How does a small protein grip a helical surface where greasy side chains lie among charged ones? It has to cover tyrosine, methionine and leucine without stranding the polar groups beside them. The target is a DUF1844 domain-containing protein from the Cyanobacteriota/Melainabacteria group, and the binder is a 79-residue minibinder. All structures and outcomes here are model predictions, so experiments might show something different.

Target sequence: MRNDSDTNIAVPIAQDRLQGLEQELLAAETKYGLQSGEAGLALMALVEFLQTRPGNEERIKRLNERIDEIYEIYKAACEE

Starting binder: SKKRLREEMKRMLRKAGERNPENGELVERAIDIVETIDYEEFRKFMEELEENSSEETPEILFIISYFYRYMIKEEEEEQ

Backbone model:
């Protein structure tokens, strides 16, 4: 029977990094708006981290959609 | 296409510089990076801004970061 004590304890460190990125995104959203450039930069950082981990494809897709929406807002503002 | 995206982003960067002339040098550097597709210079640019100012213009940073996400994705698909 395999002993669970052989598992790495590195998961808590990765979870702390993820939690920090999520808190930075929430702070940017709260202070500057859901579709602000600051929120967009925090979204990109979160996606970059999630791409190094398995199992987040659907979440990454939805975050990228938000990033694309922010780009379109900047593009539209440039055309006015 | 890469050509259309570059033209679009350069136009957006110039507009950002017109709105805030004190950022003119930063805008000029960002335009050069978009024209040359220099990943090393992009990383250096981002690291300097992240370390030296947390209140630089987010529009410029977002635009150039978005461009390089696109360029990296296009490279992978060509492989």
């Amino acid at each position: 029977m395999r002993n669970d004590s052989d598992t790495n304890i590195a998961v808590p460190i990765a979870q702390d990094r993820l939690q920090g990125l999520e808190q930075e995104l929430l702070a940017a959203e709260t202070k500057y708006g859901l579709q602000s450039g600051e929120a967009g930069l925090a979204l990109m950082a979160l996606v970059e981290f999630l791409q190094t981990r398995p199992g987040n494809e659907e979440r990454i897709k939805r975050l990228n959609e938000r990033i694309d929406e922010i780009y379109e807002i900047y593009k539209a503002a440039c055309e006015e | 296409s890469k050509k259309r995206l570059r033209e679009e982003m350069k136009r957006m960067l110039r507009k950002a510089g017109e709105r805030n002339p004190e950022n003119g040098e930063l805008v000029e550097r960002a335009i050069d990076i978009v024209e040359t597709i220099d990943y090393e210079e992009f990383r250096k640019f981002m690291e300097e801004l992240e370390e030296n100012s947390s209140e630089e213009t987010p529009e410029i940073l977002f635009i150039i970061s978005y461009f390089y996400r696109y360029m990296i994705k296009e490279e992978e698909e060509e492989q």

Each mutant is made from the best design so far and compared with it. Edits are always to the binder.

Q: Judge E22G, S53M, S54T and P58A together. Binder Pro58 lies against target Gly37 and Glu38, while the other positions, all in loops, have no steady contact. Does predicted binding drop?

A: No, it climbs, and all four edits are kept. Binder Met53 now reaches target Leu41, Thr54 grazes target Glu38, and Ala58 keeps only the Glu38 contact. The new hydrophobic pairing may help, but no edit is tested alone.

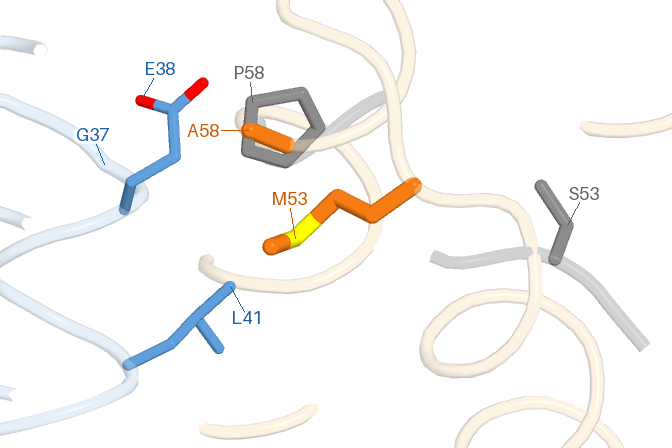
P58A and S53M beside target Gly37, Glu38 and Leu41, with old side chains gray, new ones orange and target residues blue. Throughout, dashed lines are the polar contacts of just the one model drawn; the discussion ignores those that don't recur across predictions.

Q: Binder Arg69 rests on target Met44 and hydrogen-bonds to target Asn64. How does R69E fare in the prediction?

A: Far worse, and it is discarded. No reliable bound arrangement emerges. Glutamate is shorter, cannot donate that hydrogen bond, and probably brings unwelcome negative charge near target Asp68.

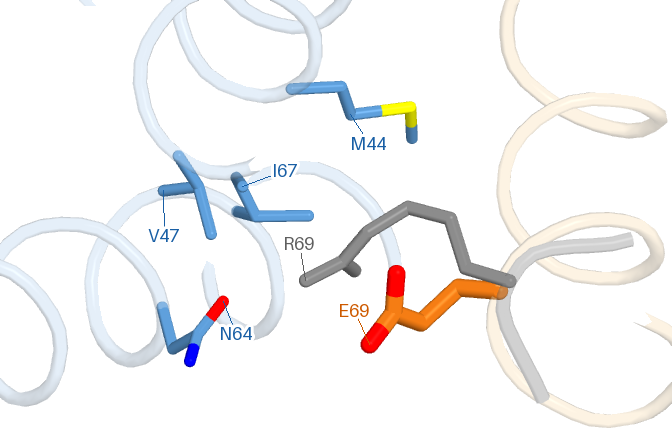
R69E overlaid on the earlier design's pose, with target Met44, Val47, Asn64 and Ile67.

Q: Binder Glu59 leans on target Tyr74, and Arg69 on target Met44 and Asn64. E59V with R69A: good idea or bad idea for predicted binding?

A: Bad idea; it drops, and neither edit stays. Binder Val59 still meets target Tyr74, but Ala69 loses the hydrogen bond and only brushes target Met44, which binder Tyr66 also lets go. The lost arginine is the likelier cause.

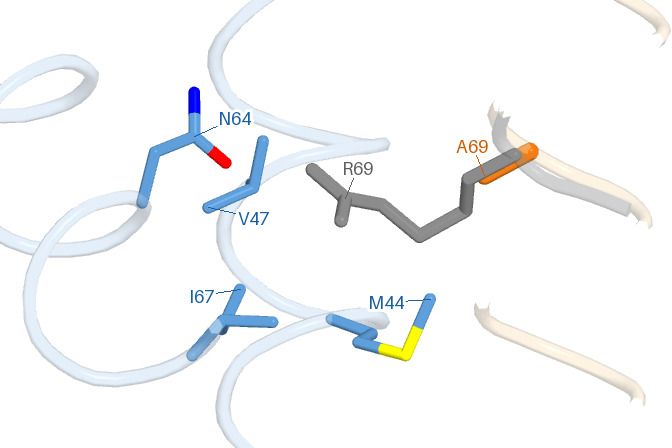
R69A with target Met44, Val47, Asn64 and Ile67.

Q: Judge K15E, E59W, F62I and R69H. Binder Lys15 touches target Cys78, Glu59 target Tyr74, and Arg69 target Met44 and Asn64. Binder Phe62 nestles among target Gly40, Leu41, Met44, Ile67, Ile70, Tyr71 and Tyr74. Does predicted binding drop?

A: Yes, steeply, and the mutant is rejected. The model cannot place it with confidence. Changing the central ring and the arginine together may remove too much support, though the blame cannot be divided.

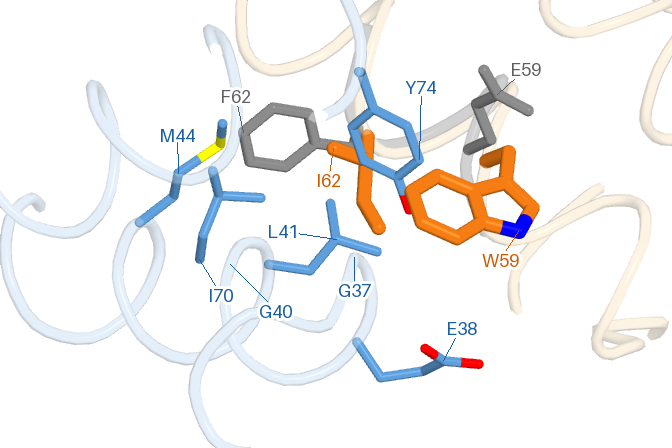
F62I and E59W overlaid on the earlier design's pose, with target Gly37, Glu38, Gly40, Leu41, Met44, Ile70 and Tyr74.

Q: Binder Met9, in the first helix, sits against target Tyr71. How does M9V fare in the prediction?

A: Better, and it joins the best design so far. Valine hardly reaches target Tyr71, so added contact is not the explanation. Perhaps a compact side chain lets its neighbors settle around the ring.

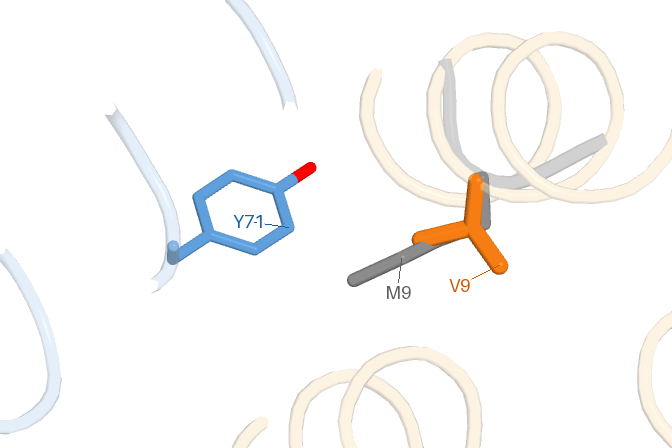
M9V beside target Tyr71.

Q: Binder Glu8 hydrogen-bonds to target Tyr71 and forms a salt bridge with target Lys75. Binder Glu59 touches target Tyr74, Phe62 fills the central pocket, and Tyr66 covers target Met44, Ile67 and Tyr71 while hydrogen-bonding to Asp68. E8Q, E59R, F62I and Y66R: good idea or bad idea?

A: Bad idea; predicted binding plunges, and none is kept. The mutant has no dependable docking position. Giving up both aromatic rings and the salt-bridging charge plausibly undoes the interface.

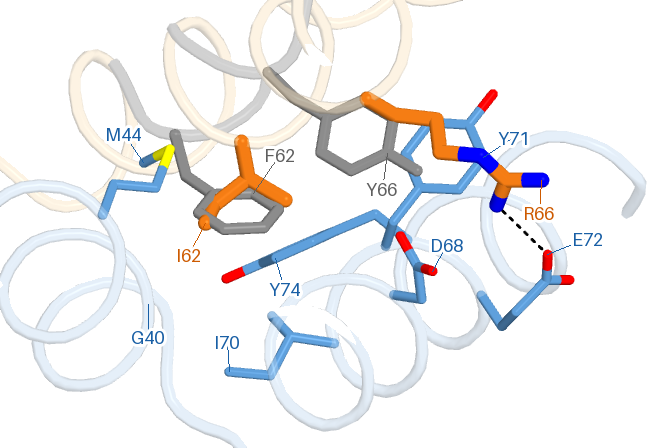
F62I and Y66R with target Gly40, Met44, Asp68, Ile70, Tyr71, Glu72 and Tyr74.

Q: Judge R69A alone, which replaces the binder arginine touching target Met44 and Asn64. Does predicted binding drop?

A: Yes, sharply, so arginine stays. The bound geometry becomes uncertain. Alanine has no charge to clash, which suggests that arginine's reach and hydrogen bond are useful in themselves.

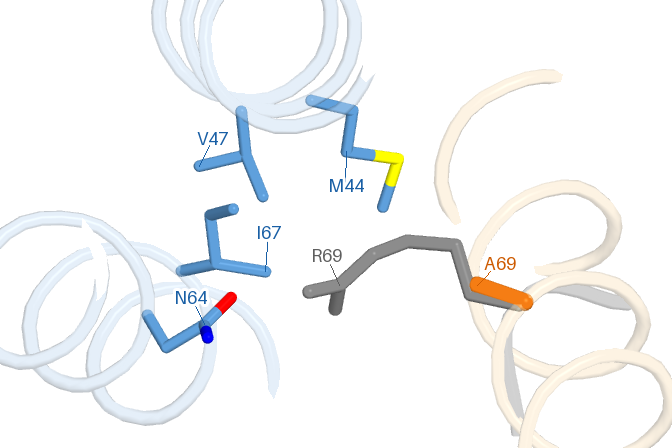
R69A overlaid on the earlier design's pose, with target Met44, Val47, Asn64 and Ile67.

Q: Binder Phe62, in the fourth helix, spans the target pocket from Gly40 and Met44 to Tyr74. How does F62I alone fare in the prediction?

A: Far worse, so phenylalanine stays. No trustworthy complex is found. Isoleucine is hydrophobic too, so shape probably matters: a flat ring can fill the space over target Gly40 that a shorter, branched chain cannot. This edit alone could account for both earlier mutants that carried it.

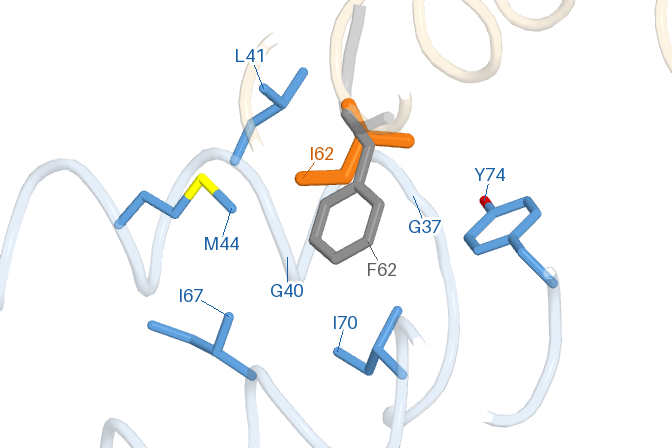
F62I with target Gly37, Gly40, Leu41, Met44, Ile67, Ile70 and Tyr74.

Q: Binder Ile31, in the second helix, and Ile63, in the fourth, have no steady target contact. I31V with I63L: good idea or bad idea?

A: Good idea; predicted affinity rises, and both are carried forward. Binder Leu63, Leu5 and Val9 now all press on target Tyr71. Binder Met53 gains target Glu38, while Phe62 loses target Leu41. Enclosing the tyrosine may explain the gain, although Val31, still out of contact, could contribute through the fold.

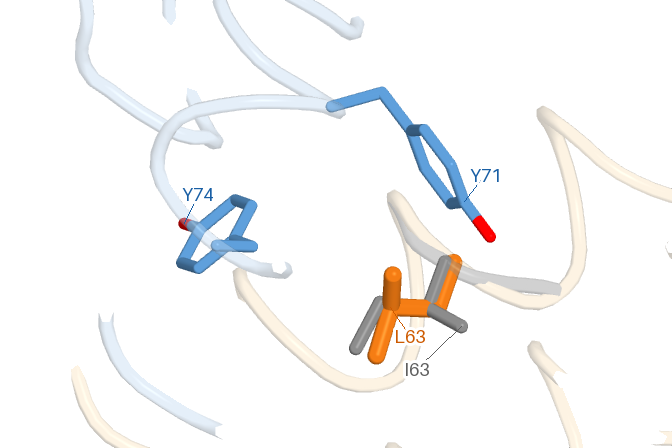
I63L with target Tyr71 and Tyr74.

Q: Judge T36P, I37A, E55P and Y70N. Of these binder positions, only the loop residue Glu55 steadily touches the target, at Tyr32. Does predicted binding drop?

A: Yes, by a lot, and the set is discarded. Binder Pro55 leaves target Tyr32 and just skims Glu38, while binder Val9 loses target Tyr71. These shifts hardly explain so large a fall; the prolines and lost hydrophobic bulk may disturb the binder's fold.

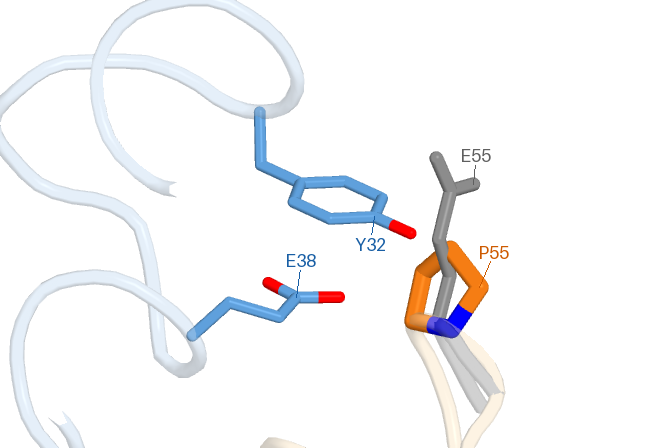
E55P with target Tyr32 and Glu38.

Q: Binder Arg69 now lies along target Met44 and Ile67, still hydrogen-bonded to Asn64. How does R69A fare in the prediction on this background?

A: Worse, so it is again left out. Alanine makes no lasting contact, and binder Val9 slips off target Tyr71. The loss is milder than in the last test of R69A, perhaps because the rest of the interface holds better.

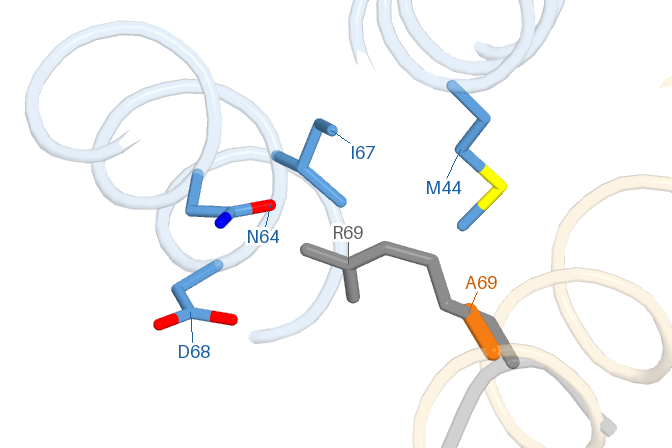
R69A with target Met44, Asn64, Ile67 and Asp68.

Q: Binder Glu8 bonds to target Tyr71 and Lys75, and binder Leu63 rests on that same tyrosine. E8V with L63M: good idea or bad idea?

A: Bad idea; predicted binding drops, and both are rejected. Binder Val8 touches target Lys75 but can form neither the salt bridge nor the hydrogen bond. Binder Met63 and Val9 also lose hold of target Tyr71. Either edit could be responsible.

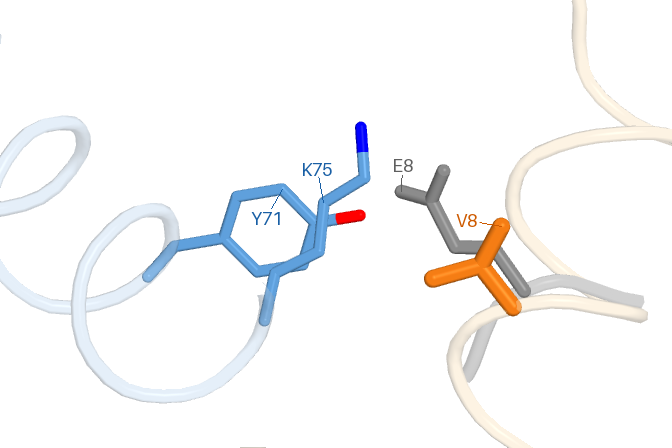
E8V with target Tyr71 and Lys75.

Q: Judge E55A, E59A, Y66F and R69L. These binder positions touch target Tyr32, Tyr74, Asp68 and Asn64 respectively, the last two through hydrogen bonds. Does predicted binding drop?

A: Yes, heavily, and nothing is kept. Binder Phe66 retains its hydrophobic contacts and Ala59 still meets target Tyr74, but both hydrogen bonds vanish. Binder Ala55 and Met53 come away from the target too. Hydrophobic contact alone seems a poor substitute along this polar rim.

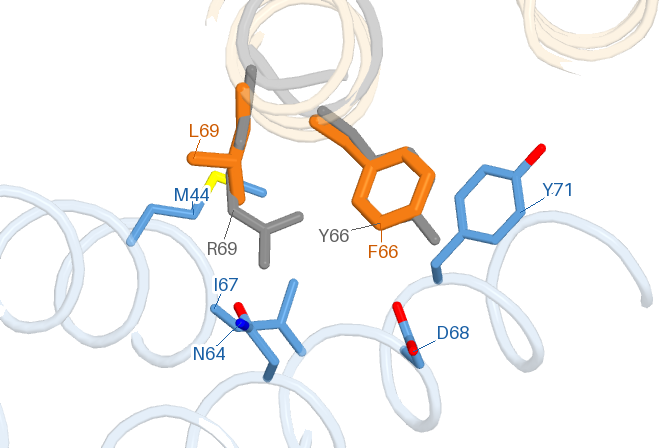
Y66F and R69L with target Met44, Asn64, Ile67, Asp68 and Tyr71.

Q: Binder Val9 sits against target Tyr71. How does V9L fare in the prediction?

A: Worse, so valine stays. Leucine still touches the ring, but binder Glu8 stops packing against it and Glu55 loses target Tyr32, despite some new contacts on the fourth helix. Like methionine, leucine may be too long here.

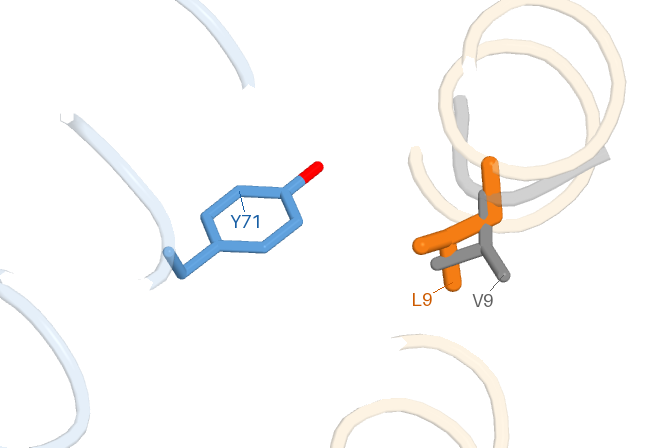
V9L beside target Tyr71.

Q: Binder Glu55 touches target Tyr32, and binder Ala58 touches target Glu38. E55D with A58S: good idea or bad idea?

A: Neither, really. Predicted binding holds about steady, and the edits are not adopted. Binder Ser58 hydrogen-bonds to target Glu38 and reaches Gly37. Binder Asp55 keeps target Tyr32 but puts its negative charge near Glu38, so the effects may cancel.

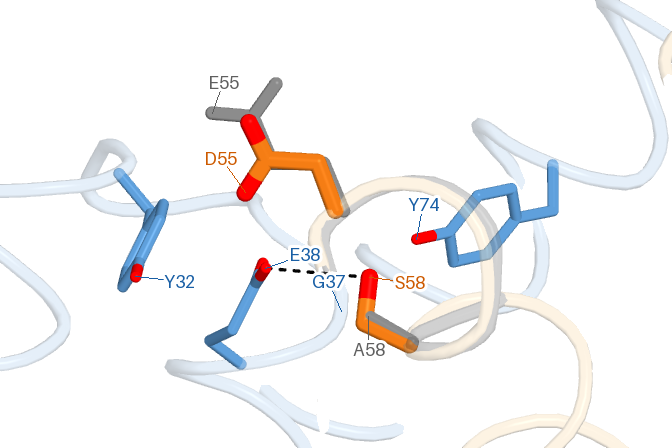
A58S and E55D with target Tyr32, Gly37, Glu38 and Tyr74.

Q: Judge L5W, at the binder leucine in the first helix that rests on target Tyr71. Does predicted binding drop?

A: Yes, greatly, so leucine stays. Tryptophan only grazes target Tyr71, and binder Glu8 and Val9 no longer pack against it. The bulky ring probably pushes this helix out of place.

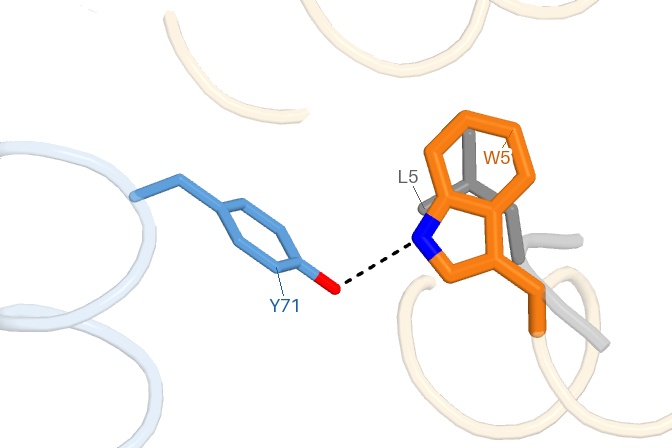
L5W beside target Tyr71.

Q: Binder Glu8 bonds to target Tyr71 and Lys75, Leu61 touches target Leu41, Leu63 touches target Tyr71, and Lys73 has no steady contact. How does the mutant with E8M, L61I, L63P and K73N fare in the prediction?

A: Far worse, and it is discarded. Binder Met8 touches target Tyr71, Lys75 and Glu79 without the polar bonds, Ile61 keeps target Leu41, and Pro63 shifts to target Tyr74. The lost bonds and a proline within the main binding helix are both plausible causes.

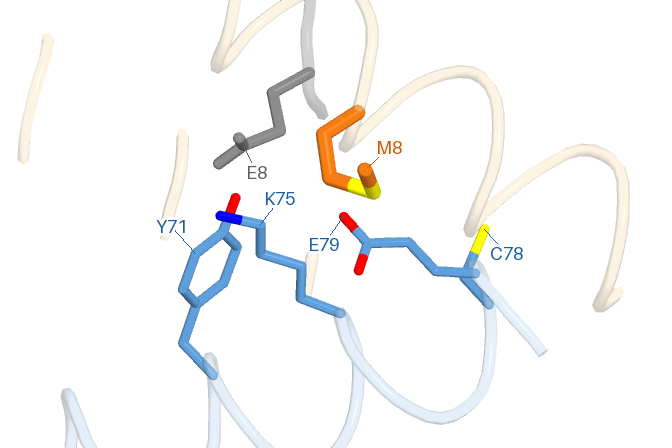
E8M with target Tyr71, Lys75, Cys78 and Glu79.

The best design overall carries M9V, E22G, I31V, S53M, S54T, P58A and I63L. It is predicted to bind far better than the start, with a confidently modelled interface.

Final binder: SKKRLREEVKRMLRKAGERNPGNGELVERAVDIVETIDYEEFRKFMEELEENMTEETAEILFLISYFYRYMIKEEEEEQ

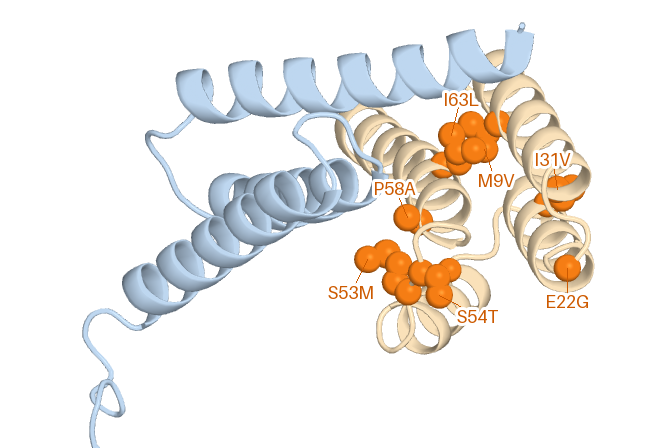
The final complex, target pale blue and binder pale orange, with side chains that differ from the start as orange spheres.

The predictions favor phenylalanine at binder position 62, filling the pocket between target Gly40, Met44 and Tyr74, and a long hydrogen-bond donor, Arg69, reaching target Asn64. Around target Tyr71 they favor modest hydrophobic side chains: binder Leu5, Val9 and Leu63, alongside Met12, which was never varied.

On less direct evidence from combined edits, they favor binder Glu8 for target Tyr71 and Lys75, Tyr66 for target Asp68, and Met53 against target Leu41. They disfavor extra bulk at binder positions 5 and 9, a branched replacement for Phe62, and short or acidic residues at 69. Mutants that add prolines or trade the rim's polar bonds for hydrophobic contact are also predicted to bind worse.